# Mutating a minibinder against a GNAT acetyltransferase

The starting design was a 70-residue helical minibinder with an acidic N-terminus, and modelling found no reliable way to seat it on its target, a GNAT superfamily N-acetyltransferase from Aeromonadaceae. All structures and binding effects described here were computed, not observed.

Target sequence: MRLTVHHSHDVLPLWQDSLGKLLAAHQLTIDAAHALGDWHLATFNDRVVGLAISEGDNLRYFAVRDLTRRRGIGRYLLADTLRWLIAQGQQQITMDLGNVDAQELAGLQAFLRQAGFYAEGNQWKLGL

Starting design: DEEEEDEELAEEMEEYIRIARRIFRRFLREKFGGLSEEEIEAIVAEISDDNLMIAFLMNPDLRAFAEAVL

Predicted structure:
Amino acid sequence: MRLTVHHSHDVLPLWQDSLGKLLAAHQLTIDAAHALGDWHLATFNDRVVGLAISEGDNLRYFAVRDLTRRRGIGRYLLADTLRWLIAQGQQQITMDLGNVDAQELAGLQAFLRQAGFYAEGNQWKLGL
Amino acid sequence: DEEEEDEELAEEMEEYIRIARRIFRRFLREKFGGLSEEEIEAIVAEISDDNLMIAFLMNPDLRAFAEAVL
């Protein structure tokens, strides 16, 4: 299938434009994103469509491109990233929603509840 | 034009989902004996795009089936 999640900081040249669009839409520079932690890039047909960033058990950043909303990319990226974190030995996963646009927040919260997360303040937690 | 590229990407993703749903229908028909065509169509119609993509991510038998029919 053409949808892939890459668990790497390596950015192929052909991804530069679409990654730039994603980061600009969320007012984040590539250097700032790189500093947040480990990257989980979702690509479709060699275009970046989503990015999650984790550090240890914390998912610090989660963004998908506007055109991919409600098409399953967000859930796919989250599920694959959670699978990766479990494979790294994490026993509990937390997610910060501070960077999520207000218009997307309720939908993302519903998605996280369905995935088994529960809320504590601005953080969402999953006990494994 | 950036808007045309985004529309092209969205159309490509819609086609990808349609293909995935067709493969999923075949998988149910060929790998799960005892399902009627009516039951298969109900399952295929009810599964969301999100859950369909998760099924491909989490189910190695579905992925292997997809590789075999493509």

Each mutant was built from the best design so far and compared with it.

## Leu9Glu

Leu9Glu, in the binder's first helix, was predicted to bind worse and was dropped. It traded a hydrophobic side chain for a charged one, but neither version had a dependable pose, so contacts could not explain the result.

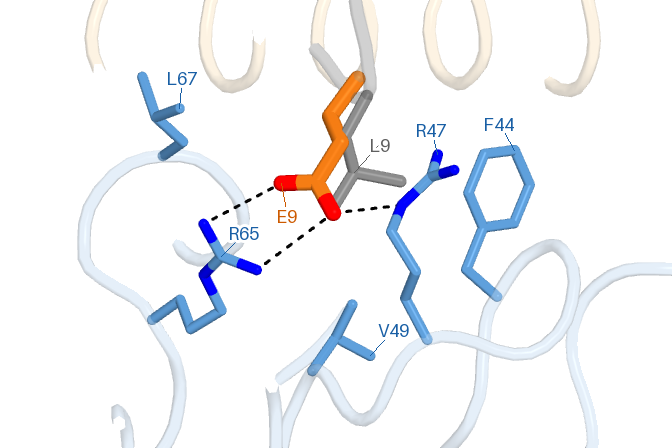
Leu9Glu near target Phe44, Arg47 and Leu67, with the old side chain gray, the new one orange and target residues blue. In every panel, a dashed line is a polar contact in that particular model; the text counts only contacts that most of the models share.

## Met13Ile, Glu14Asp, Phe56Leu and Ala68Glu

Together, Met13Ile, Glu14Asp, Phe56Leu and Ala68Glu gave a better predicted binder, and all four were carried forward. A defined pose emerged. In the first helix, Ile13 packed against target Phe44 and Arg71, while Asp14 formed a salt bridge with that arginine. Binder Leu56 and Glu68 made no consistent contact. The branched, hydrophobic isoleucine plausibly suited this patch, though its contribution was not isolated.

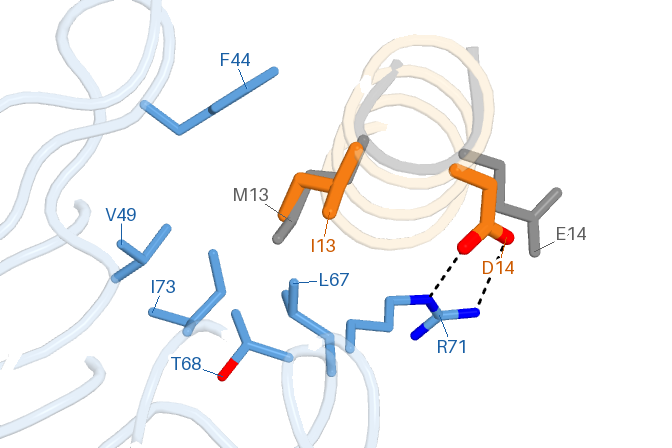
Met13Ile and Glu14Asp with target Phe44, Leu67, Arg71 and Ile73.

## Glu2Tyr, Ala10Met, Met53Tyr and Ile54Leu

The combination of Glu2Tyr, Ala10Met, Met53Tyr and Ile54Leu was predicted to be neutral and was not kept. Binder Tyr2 still lay against target Lys21, and Met10 packed on target Leu67, which alanine had only grazed. In the third helix, Tyr53 retained methionine's contacts with target Gly72 and Tyr76 and also reached Leu3 and Arg71. However, Leu54 lost isoleucine's packing on target Arg75, so gains and losses may have cancelled.

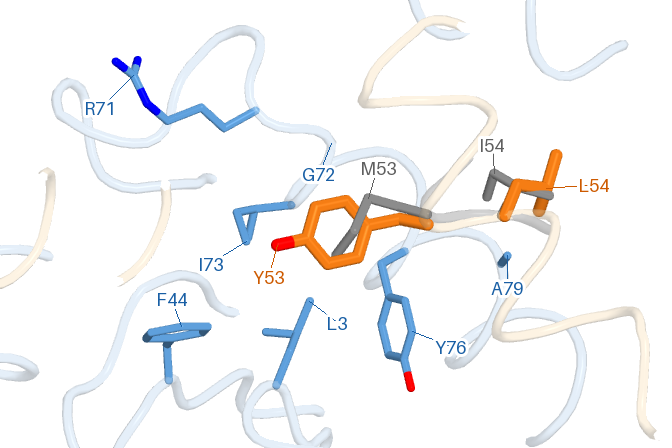
Met53Tyr and Ile54Leu among target Leu3, Arg71, Gly72, Tyr76 and Ala79.

## Leu57Phe

Leu57Phe left predicted binding about the same and was set aside. In the third helix, leucine had rested on target Tyr76, Ala79, Asp80 and Arg83, whereas phenylalanine packed only on Tyr76. Leucine's broader contact therefore seemed dispensable.

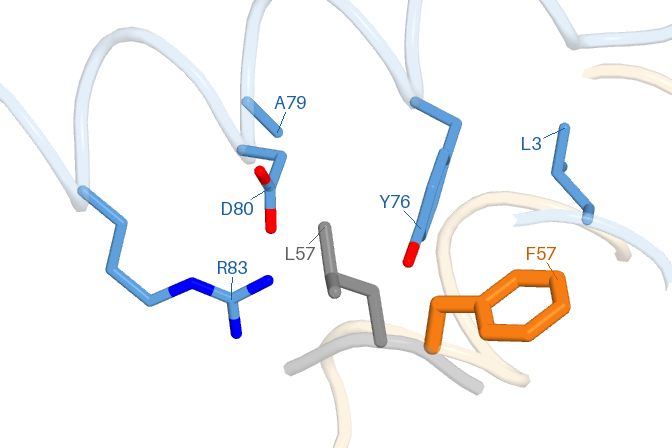
Leu57Phe beside target Tyr76, Ala79, Asp80 and Arg83.

## Glu2His, Glu5Ala, Leu9Arg and Glu12Gln

With Glu2His, Glu5Ala, Leu9Arg and Glu12Gln, predicted binding was far weaker, and the mutant was discarded. No reliable pose remained. Binder Leu9 had packed against target Phe44, Arg47 and Leu67, and Glu12 had hydrogen-bonded to target Asn45. Placing arginine on a largely hydrophobic patch beside another arginine was a plausible cause, consistent with the earlier cost of charge at position 9.

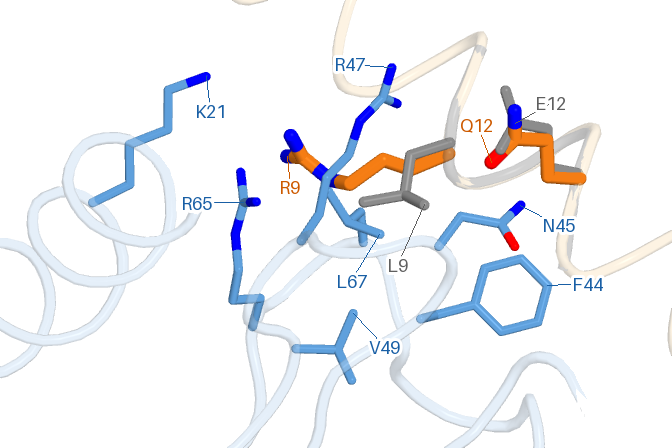
Leu9Arg and Glu12Gln, laid onto the earlier pose, near target Phe44, Asn45, Arg47 and Leu67.

## Asp14Glu

Asp14Glu was predicted to be neutral, so aspartate stayed. Either acid packed against target Arg71 and formed a salt bridge with it. This reversion suggested that Glu14Asp had contributed little to the earlier improvement.

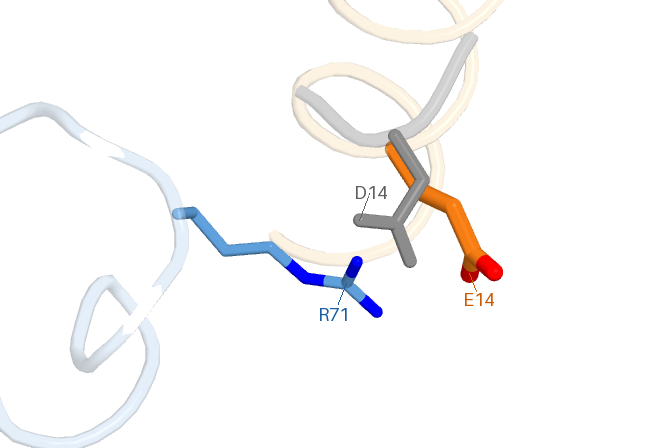
Asp14Glu next to target Arg71.

## Glu12Gln

Alone, Glu12Gln made no clear difference to predicted binding and was not adopted. The amide preserved the acid's hydrogen bond to target Asn45, so the charge appeared unnecessary. This pointed to its companion mutations as the likelier source of the earlier loss.

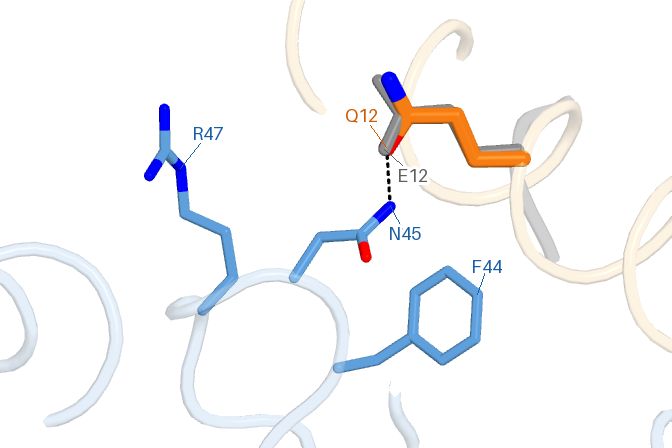
Glu12Gln with target Phe44, Asn45 and Arg47.

## Asp14Ser, Ile17Lys, Asp50Tyr and Met58Arg

The mutant carrying Asp14Ser, Ile17Lys, Asp50Tyr and Met58Arg was expected to be a much weaker binder and was dropped. It had no settled pose. Binder Asp14 and Ile17 had contacted target Arg71, Asp50 had hydrogen-bonded to the backbone of target Gly72 and packed on Arg75, and Met58 had lain against target Arg83. Removing acids and adding bases probably clashed with this arginine-rich surface, although no single mutation could be blamed.

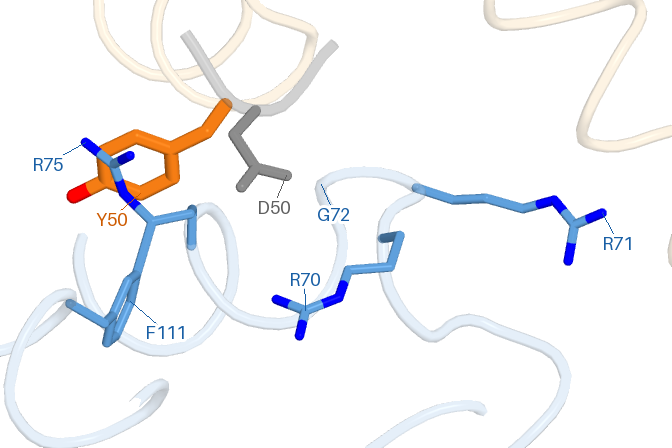
Asp50Tyr, laid onto the earlier pose, near target Arg71, Gly72 and Arg75.

## Leu57Met

Leu57Met was expected to bind about equally well and was not retained. Flexible methionine kept leucine's packing on target Tyr76, Ala79 and Asp80 but lost Arg83. Exchanging one sizeable hydrophobic side chain for another again mattered little here.

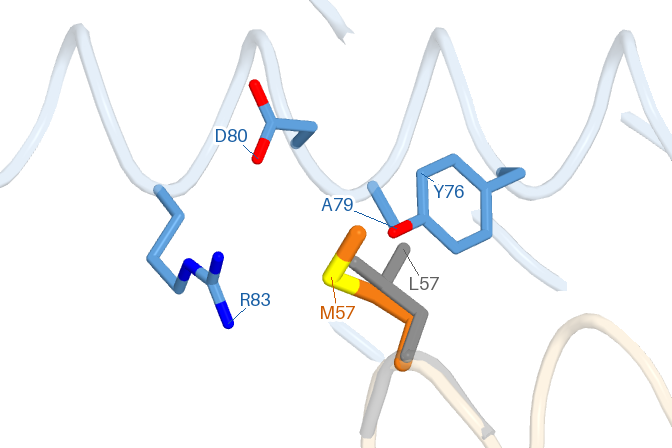
Leu57Met with target Tyr76, Ala79, Asp80 and Arg83, the old binder laid onto the new pose.

## Tyr16Glu

Tyr16Glu was predicted to be deleterious, and tyrosine was kept. Its ring had packed against target Arg2 and Phe44, while the glutamate mutant could not be placed reliably. Even beside an arginine, a negative charge apparently could not replace a broad aromatic surface.

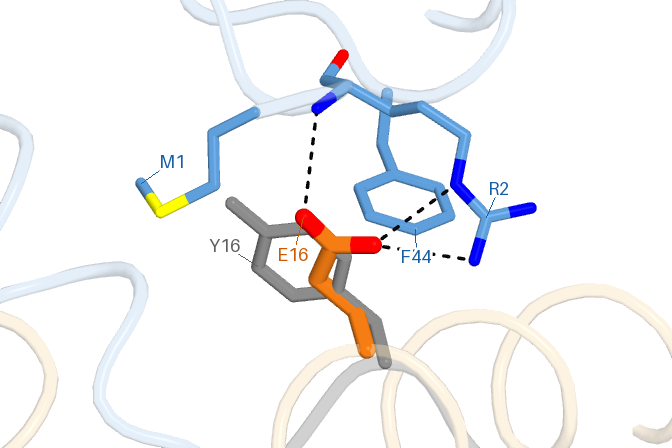
Tyr16Glu near target Met1, Arg2 and Phe44.

## Glu5Gln

Predicted binding was essentially unchanged by Glu5Gln, which was not carried forward. Binder Glu5 had sat near the like charge of target Asp17, and glutamine merely brushed target Lys21. Any repulsion relieved was probably minor.

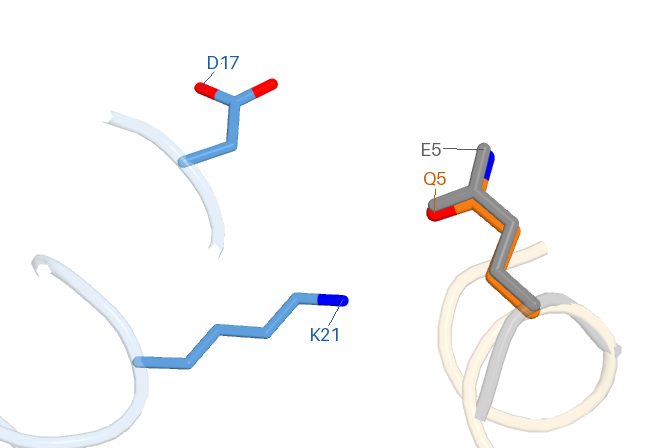
Glu5Gln beside target Asp17 and Lys21.

## Glu12Val, Tyr16Asn, Met53Ala and Met58Gln

Combining Glu12Val, Tyr16Asn, Met53Ala and Met58Gln produced a far poorer predicted binder, which was discarded. It lacked a dependable pose. Valine could not supply the side-chain hydrogen bond to target Asn45, and the other replacements offered less hydrophobic surface to target Phe44, Tyr76 and Arg83. Losing the binder's Tyr16 ring was a reasonable suspect, given the Tyr16Glu result.

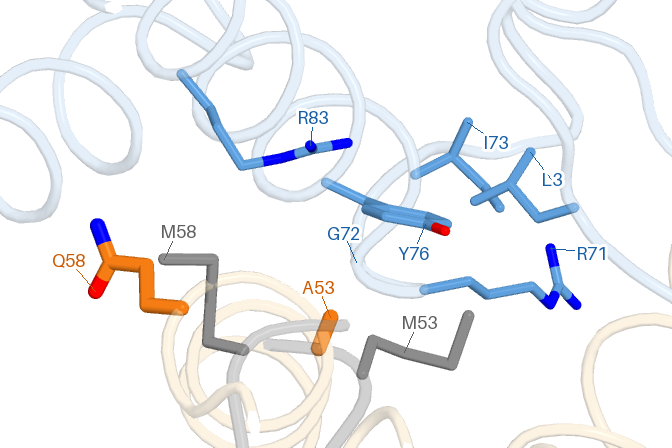
Met53Ala and Met58Gln with target Gly72, Tyr76 and Arg83.

## Asp14Leu

Asp14Leu was predicted to be neutral and was not kept. Leucine still packed on target Arg71 but could not form aspartate's salt bridge. Binder Asp49 formed one with that arginine instead, which may have compensated.

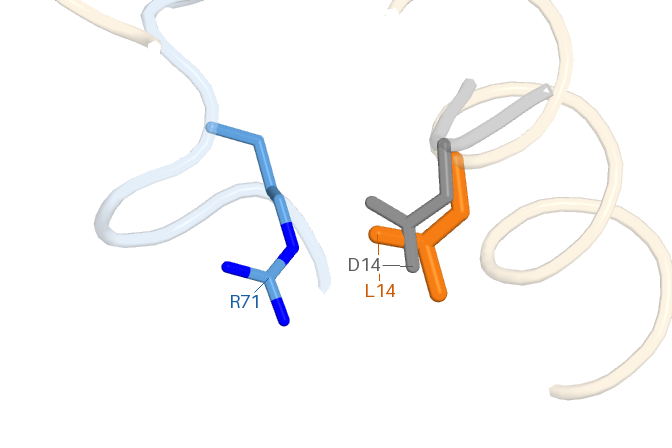
Asp14Leu against target Arg71.

## Ile19Glu and Leu57Gly

The pair Ile19Glu and Leu57Gly was predicted to bind far better and became the best design so far. Binder Ile19 had made no lasting contact, whereas glutamate formed a salt bridge with target Arg2. Gly57 only skimmed the surface that leucine had covered, but its neighbors found new packing: binder Ile54 on target Phe111, Leu56 on Tyr76, and Met58 on Ala79 in place of Arg83.

Removing the side chain may have let the third helix settle closer, something neither phenylalanine nor methionine would have allowed. The new salt bridge could equally have mattered, since neither mutation was tried alone.

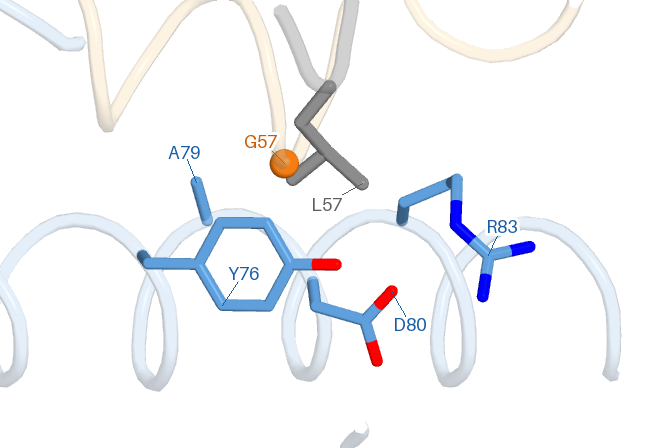
Leu57Gly facing target Tyr76, Ala79, Asp80 and Arg83.

## Glu12Lys, Ile17Glu, Ile54Asp and Arg63Trp

Glu12Lys, Ile17Glu, Ile54Asp and Arg63Trp were jointly predicted to be strongly deleterious and were dropped. The defined pose disappeared. In the best design so far, binder Glu12 had formed a salt bridge with target Arg47, and Arg63, in the fourth helix, had formed one with target Asp80. Neither replacement could maintain that pairing. The isoleucines had packed on target Arg71, Arg75 and Phe111, so lost hydrophobic contact may also have contributed.

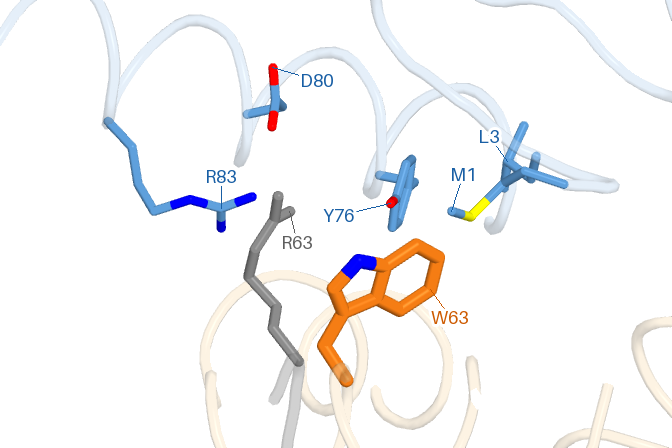
Arg63Trp near target Leu3, Tyr76, Asp80 and Arg83.

## Ile54Ala

Ile54Ala was expected to be a stronger binder and was carried forward. Alanine kept the packing on target Arg75 while giving up Phe111. Nearby, binder Asp50 gained hydrogen bonds to the target's Gly72 backbone and Gln114, and binder Asn51 gained one to target Arg75. The smaller side chain probably gave these polar neighbors room to approach.

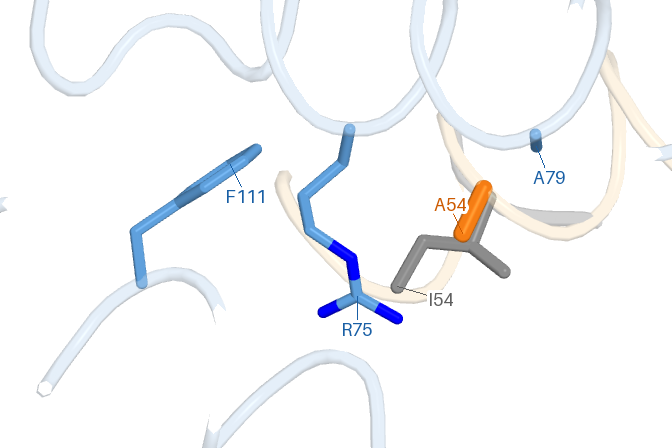
Ile54Ala beside target Arg75, Ala79 and Phe111.

## Asp6Leu, Glu19Lys, Ala54Gly and Leu70Gln

Predicted binding was weaker with Asp6Leu, Glu19Lys, Ala54Gly and Leu70Gln, so none was kept. The mutations at binder positions 6 and 19 removed salt bridges to target Arg65 and Arg2, although binder Glu5 picked up Arg65. Gly54 made only glancing contact where alanine had packed on target Arg75, and Gln70 lost leucine's faint touch on the target's N-terminus. The lost charge pairs offered a plausible explanation, but the effects were not separated.

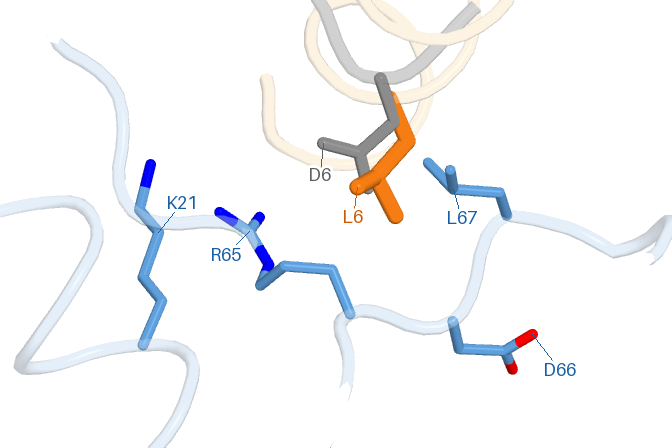
Asp6Leu with target Lys21, Arg65, Asp66 and Leu67.

## The best design overall

The best design was the Ile54Ala mutant, which also carried Met13Ile, Glu14Asp, Ile19Glu, Phe56Leu, Leu57Gly and Ala68Glu. It was predicted to bind far better than the starting design, with a confidently modelled interface.

Final design: DEEEEDEELAEEIDEYIREARRIFRRFLREKFGGLSEEEIEAIVAEISDDNLMAALGMNPDLRAFAEEVL

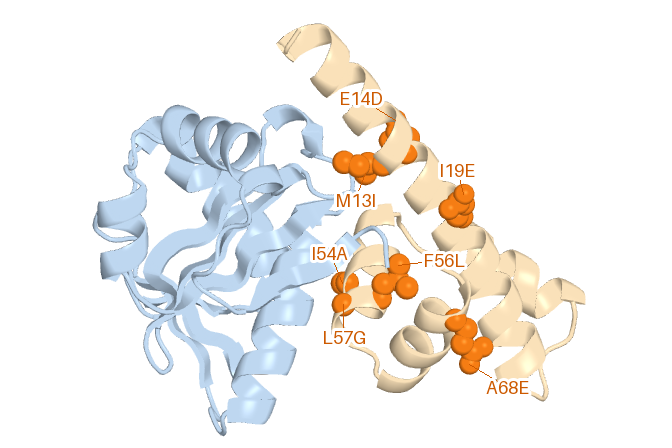
The whole final complex, with the target pale blue, the binder pale orange and side chains that differ from the start as orange spheres.

## What this target wants from a binder

The predictions favored a hydrophobic face on the first helix, with binder Leu9, Ile13 and aromatic Tyr16 gathered around target Phe44, and Ile17 against target Arg71. Around that face, the acids Asp6 and Glu19 paired with target Arg65 and Arg2. Binder position 12 accepted an acid or an amide as a partner for target Asn45, while position 14 tolerated either acid or leucine.

Along the third helix, the predictions favored small side chains facing the target's Arg75 to Arg83 stretch: alanine at binder position 54 and, less certainly, glycine at 57. Binder Asp50 and Asn51 supplied hydrogen bonds, Met53, Leu56 and Met58 provided packing, and Arg63 in the next helix paired with target Asp80.

The clearest changes to avoid were glutamate at binder positions 9 and 16. Adding positive charge opposite the target's arginines also appeared unfavorable, although that evidence came only from combined mutations.